# Editing a minibinder against a halobacterial acetyltransferase

The surface this binder covers spans strands, loops and helices of a GNAT family acetyltransferase from Halobacteria, and it mixes charged, aromatic and aliphatic side chains.

Target sequence: MTDLLESSSLSVRRVEQADAPALATLYRRAYQTAADEGFPSNMVDIEADTVSSWLERDATTILAETEADTPIGTARLLEERDVPYAERLAVDPDWQGQGIGAQLMDQLESIAQEKGYDRVQLSTYTGHPFLLEWYRNRGYERTETREVADRPYDMCSMEKPL

Starting minibinder, 81 residues: RSTLDDLSPENRAKAKAIIKRLIKDNGVQVYYGKVKSPTILEIAVSESEGGYPVPVELNLDAPDPEAQLRAKLREKGVLKN

Predicted complex (target, then binder):
Amino acid sequence: MTDLLESSSLSVRRVEQADAPALATLYRRAYQTAADEGFPSNMVDIEADTVSSWLERDATTILAETEADTPIGTARLLEERDVPYAERLAVDPDWQGQGIGAQLMDQLESIAQEKGYDRVQLSTYTGHPFLLEWYRNRGYERTETREVADRPYDMCSMEKPL
Amino acid sequence: RSTLDDLSPENRAKAKAIIKRLIKDNGVQVYYGKVKSPTILEIAVSESEGGYPVPVELNLDAPDPEAQLRAKLREKGVLKN
């Protein structure tokens, strides 16, 4: 053994309104990492009040926590349209590279399937060094690419049948 | 290589100015779609990065293209009053 390994159990749950401040902190931290990689956005300054308003929408938002109830990842399924839209996937930078994003996406896709949706849509950075291929390996396929005004990057829309 | 290069220089500048003010005033993200005609630009607008992009047309020949665009976005629930 190269070190003492402890198995940590992650729990994933639906968020409540009281989670808005913790989610805002998680978004700011995760999107700051994205901004440092060349994908700047207004999420680096997102406020808890704005997150609170998102939680009132027709959507399912999930939160991954450690055993100590530390929030480490989130994702949401916006259900306001006929085809649900996966959005705002964020993993705390100190916890990246441990499969948490995949677990969150598995849970969102399972929720969409249980609700009877036929597919899930999302968008990702076209020029990201790995995210486009990562979603492709999960079964998402490109539908279109759009330039983003006042940003140095493009976004690619993708869709997965369930 | 920009989608806006399909517009005339005058209409490109007009579209950019309208979109820049929209972003500044409302904190939205704007995605370029297609130039459908010399005066019609498809865009999509979301409340923030990662939010659902709502498609809308910017008609550069409208009497007040910026006011028309903002009204469409209010109808679609993207802009707050």

All structures and binding outcomes here come from computation, and none has been measured. Each round makes one edit to the parent sequence, meaning the best design so far.

## Round 1: L4R

In which direction does L4R push predicted binding? Sharply downward. The binder's loop residue L4 only grazes target E147, and with arginine the model finds no reliable placement for the binder. So faint a contact does not explain the loss.

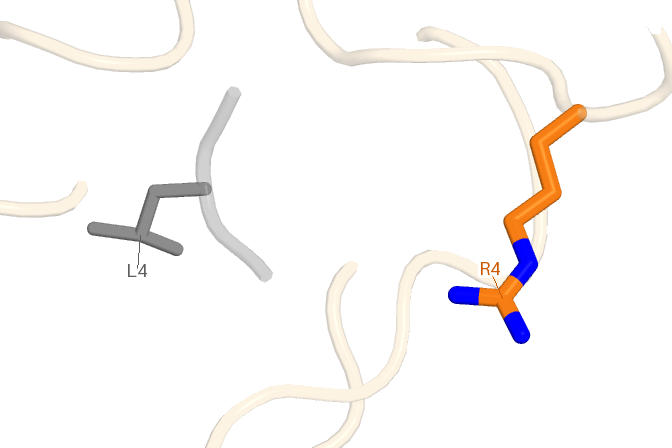
L4R laid onto the parent's pose, with the old side chain gray and the new one orange; target residues, blue in these close-ups, are too distant to appear. The close-ups each come from a single predicted structure, whose polar contacts are dashed; the text goes by what most predictions agree on, which may be fewer bonds.

## Round 2: E49D

Does the E49D variant outperform the parent sequence in predicted binding? Yes, it does. In a binder loop, E49 lies against target Y31, S41, M43 and Y125, hydrogen bonding to the last. The shorter D49 rests on target S41 and N42, hydrogen bonds to the N42 backbone and forms a salt bridge with R151.

These new partners seem to outweigh the old, even though binder I23 leaves target D150 and binder Q29 loses its hydrogen bond to target Y153. E49D is carried forward.

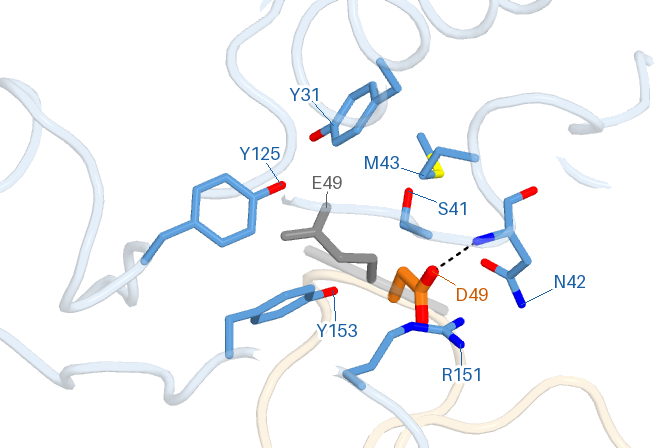
E49D with target Y31, S41, N42, M43, Y125 and R151.

## Round 3: E47D

What does E47D do to predicted affinity? It lowers it greatly. The binder's loop residue E47 forms a salt bridge with target R57, whereas the variant has no dependable pose. Aspartate keeps the charge but is one carbon shorter, so reach may matter.

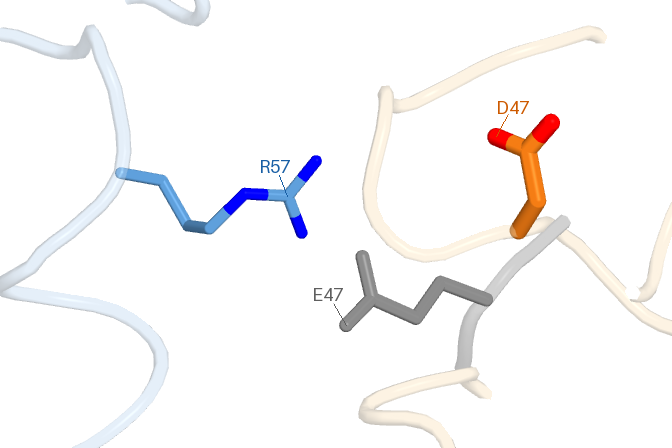
E47D with target R57.

## Round 4: E47L

Does E47L improve predicted affinity? No, affinity drops. Leucine cannot form the salt bridge and only brushes target R57. Binder D49 shifts from target S41 to W54, while binder G27 and S48 lose hydrogen bonds to target N42 and R88. Together, the two edits at position 47 suggest a need for both charge and length.

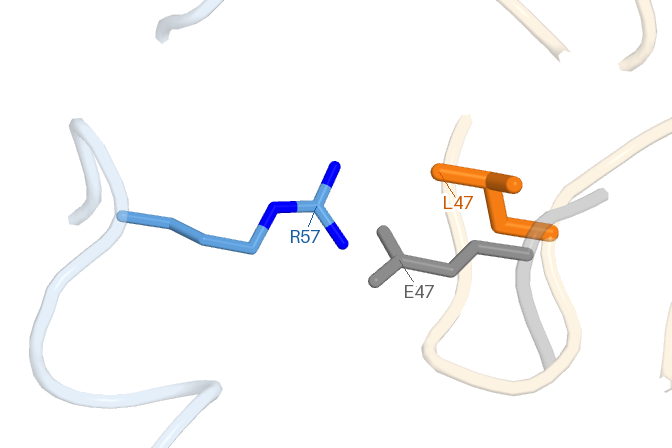
E47L with target R57.

## Round 5: Y31K

Which way does Y31K move modelled binding? Steeply down. On the binder's first strand, Y31 lies against target R146, V148 and M155; with lysine, no convincing complex emerges. Lysine probably covers this patch less well than a flat ring, and it would bring positive charge near R146.

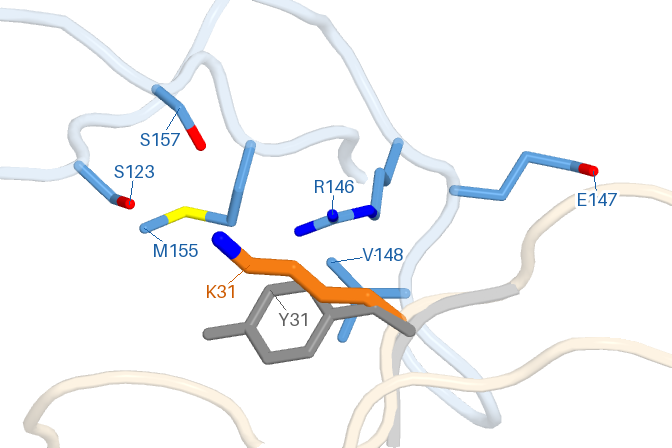
Y31K laid onto the parent's pose, with target R146, V148 and M155 among its neighbors.

## Round 6: S48E

Is the S48E variant predicted to outperform the parent sequence? No, it underperforms. The binder's loop residue S48 hydrogen bonds to target R88. Glutamate might seem a natural partner for arginine, but it makes only glancing contact with R88 and W54, and binder G27 loses its backbone bond to target N42. The longer side chain may fit poorly here.

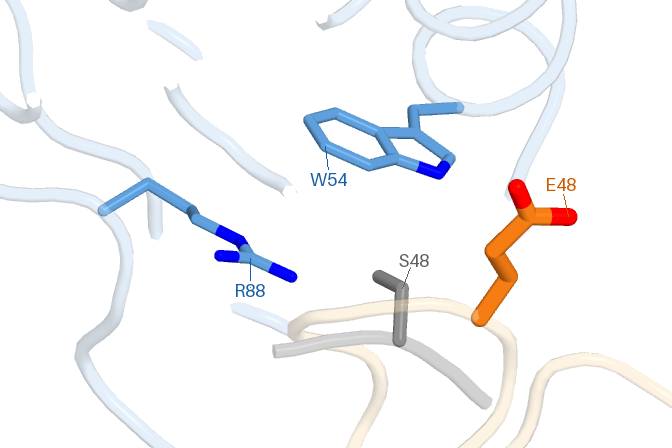
S48E with target W54 and R88.

## Round 7: Y32R

How does Y32R affect predicted affinity? It lowers it substantially. Y32, on the binder's first strand, pairs backbone to backbone with target E147 and rests against E147 and A149. Despite the nearby acid, arginine yields no trustworthy pose, suggesting that the ring's packing matters more than a possible charge pair.

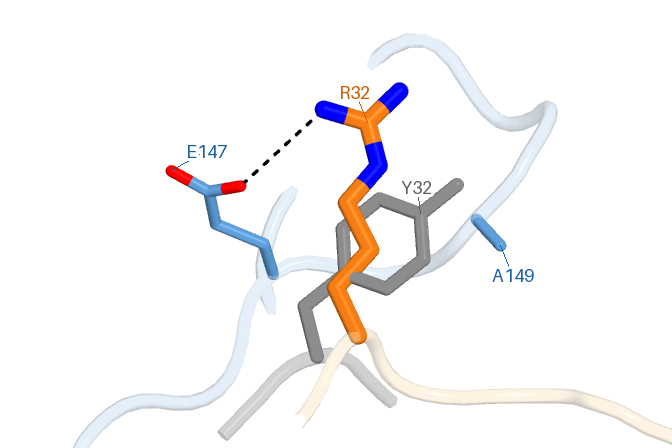
Y32R with target E147 and A149.

## Round 8: Y52E

Is affinity expected to improve with Y52E? No, it falls a long way. The binder's loop residue Y52 nestles against target R81 and Y85, and the glutamate variant cannot be placed with confidence. A broad aromatic face probably suits these neighbors better than a small charged group.

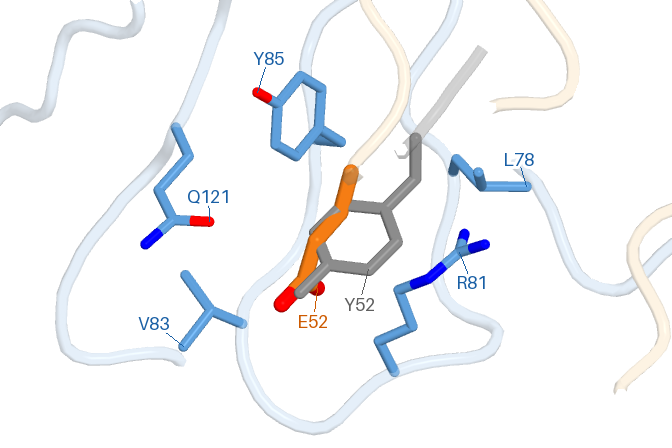
Y52E with target L78, R81 and Y85 among the residues drawn.

## Round 9: P53M

In which direction does P53M push predicted binding? Strongly upward. In the binder's loop, P53 touches target Y85, while methionine reaches target M155. A longer, flexible, nonpolar side chain plausibly fills space that proline cannot, beside a residue that binder Y31 also contacts. P53M joins E49D in the parent sequence.

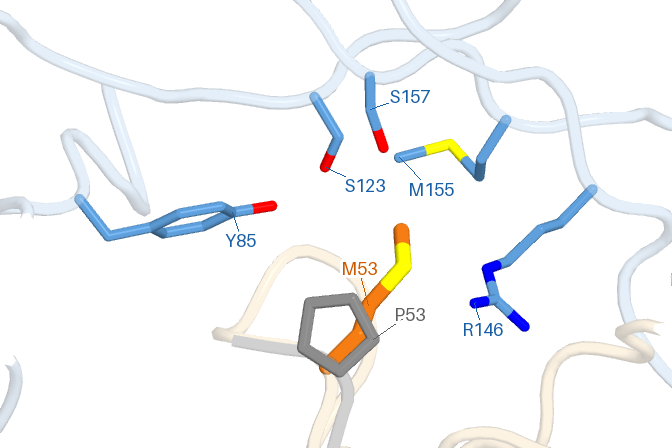
P53M with target Y85, S123, R146, M155 and S157.

## Round 10: Y32V

Does the Y32V variant beat the parent sequence in modelled binding? No, it falls far short. Valine keeps the backbone bond to target E147 but loses the packing on E147 and A149. New contacts from binder A44 to target R146 and binder G51 to target Y85 do not compensate. Strand pairing alone appears insufficient without the ring.

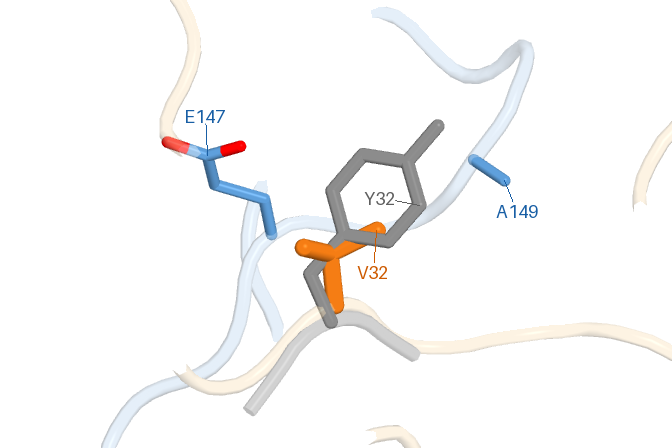
Y32V with target E147 and A149.

## Round 11: A44E

What does A44E do to computed affinity? It lowers it. A44, on the binder's second strand, scarcely meets target R146. Glutamate forms a salt bridge with that arginine, but binder M53 loses contact with target M155. The new charge pair may come at the expense of nearby packing.

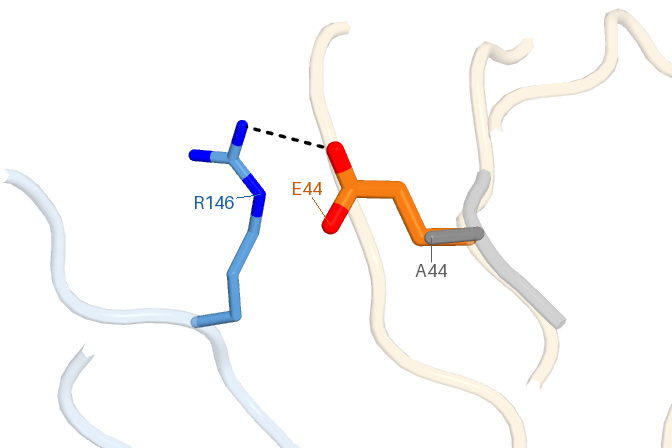
A44E with target R146.

## Round 12: S48T

Does S48T improve predicted affinity? No, it stays about level. Threonine keeps serine's hydrogen bond to target R88 and adds packing on target M43 and W54, while binder G51 gains a backbone bond to target Y85. The site seems to accept either small hydroxyl side chain, and the parent sequence keeps serine.

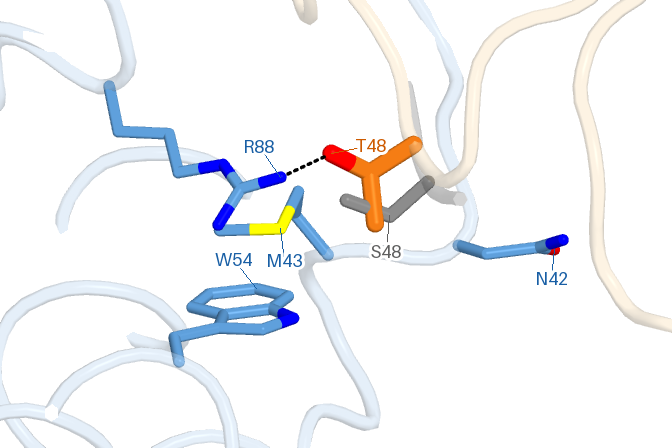
S48T with target N42, M43, W54 and R88.

## Round 13: Y32R

Where does Y32R send predicted binding now that the parent sequence carries M53? Far downward. Tyrosine's backbone bond and packing at target E147 and A149 again give way to an uncertain pose. The gain at binder position 53 does not rescue this substitution.

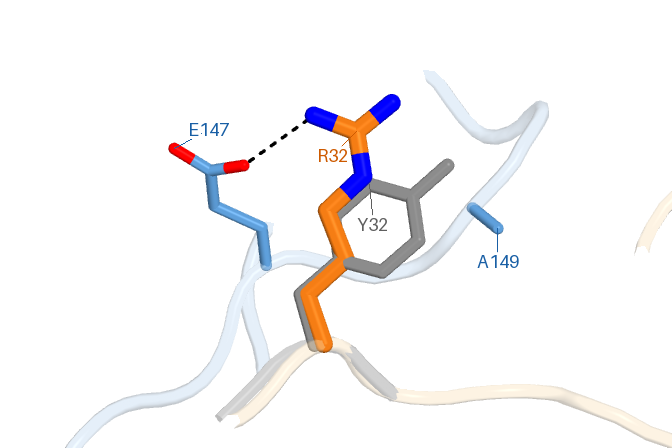
Y32R in the M53 background, with target E147 and A149.

## Round 14: Q29F

Is the Q29F variant expected to outperform the parent sequence? No, it underperforms badly. Q29, on the binder's first strand, lies against target V148. Phenylalanine sits on target S41 and N42 instead, and binder D49 gains a hydrogen bond to target Y125. The ring may intrude where D49 normally rests.

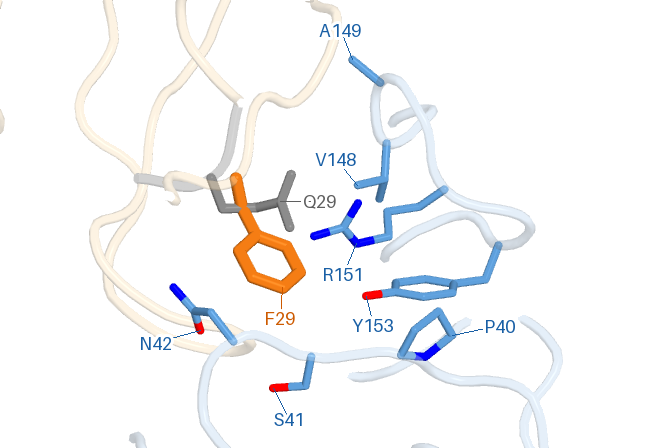
Q29F with target S41, N42, V148 and their neighbors.

## Round 15: M53R

What does M53R do to modelled affinity? It lowers it steeply. Arginine gives up methionine's packing on target M155 and hydrogen bonds to target S123, placing its charge close to target R146. Binder D49 also loses a backbone bond to target N42. Repulsion and lost nonpolar contact probably outweigh the new bond.

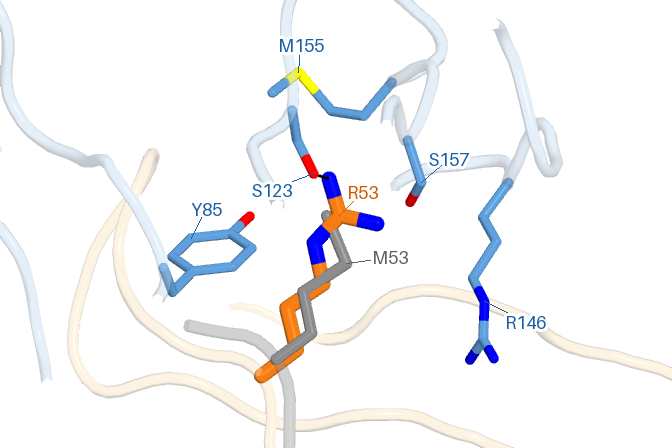
M53R with target S123, R146, M155 and nearby residues.

## Round 16: T3H

Does predicted affinity improve with T3H? No, it drops. The binder's loop residue T3 hydrogen bonds to target E147 through both backbone and side chain, whereas histidine only skims T145 and E147. Elsewhere, binder A44 gains contact with target R146, but binder E42 nears the like-charged target E144 and binder E47 loses a hydrogen bond to target W54. Threonine's compact hydroxyl seems better placed for E147.

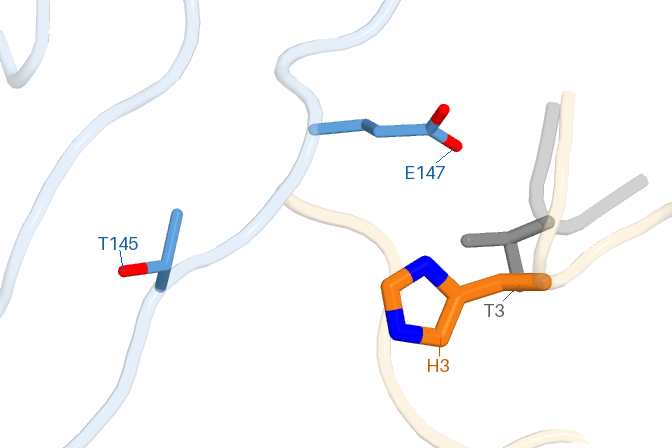
T3H with target T145 and E147.

## Round 17: Q29I

Which way does Q29I push predicted binding? Neither way; it stays about the same. Isoleucine trades glutamine's packing on target V148 for light contact with N42, V148 and R151. Binder E47 gains a salt bridge and G50 a backbone bond, both to target R88, while binder M53 leaves target M155. These changes may cancel out, and the parent sequence keeps Q29.

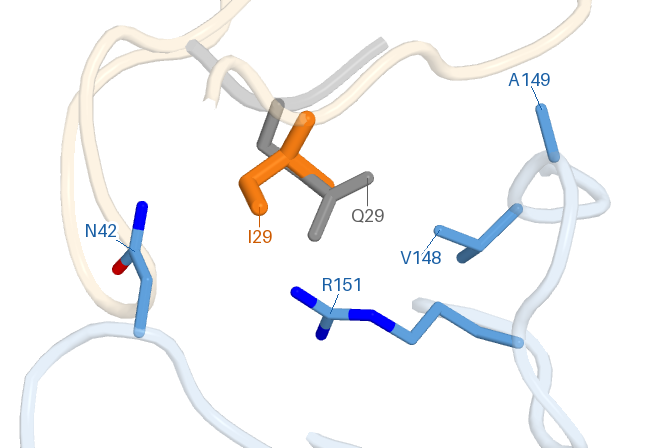
Q29I with target N42, V148, A149 and R151.

## Round 18: D6K

Does the D6K variant outperform the parent sequence in predicted binding? Yes, it does. Neither aspartate nor lysine at this binder loop position keeps steady contact with the target, so the contacts leave the gain unexplained. D6K is carried forward.

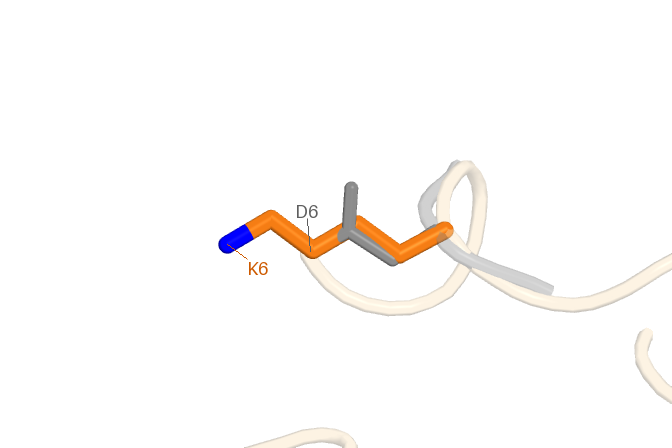
D6K, with no target residue close enough to be drawn.

## What this target wants from a binder

The best design combines E49D, P53M and D6K. It is predicted to bind far better than the starting design, with a confidently modelled interface.

Final sequence: RSTLDKLSPENRAKAKAIIKRLIKDNGVQVYYGKVKSPTILEIAVSESDGGYMVPVELNLDAPDPEAQLRAKLREKGVLKN

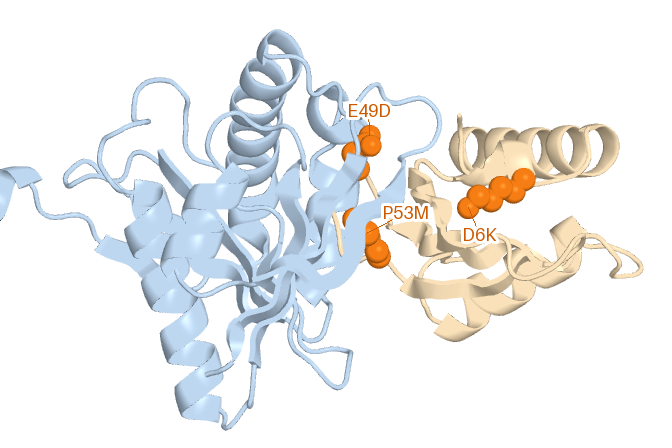
The final complex, with the target pale blue, the binder pale orange and the side chains that differ from the start as orange spheres.

The predictions favor a binder strand that pairs with the target's backbone, V30 with A149 and Y32 with E147. They favor tyrosine at binder positions 31 and 32, covering target R146 through A149 and M155, and threonine at position 3 to hydrogen bond with target E147.

In the binder's contact loop, they favor a long acid at 47 for target R57, a small hydroxyl side chain at 48 near W54 and R88, and a short acid at 49 for N42 and R151. Position 52 does best with its aromatic ring against target L78, R81 and Y85, and position 53 with a flexible nonpolar side chain against M155. Lysine at 6 and leucine at 4 are preferred for reasons the contacts do not reveal.

The predictions disfavor replacing the interface tyrosines with charged or small residues, placing a bulky ring at binder position 29, and bringing positive charge near target R146. Adding an acid beside a target arginine is no sure gain either, as glutamate at binder positions 44 and 48 shows.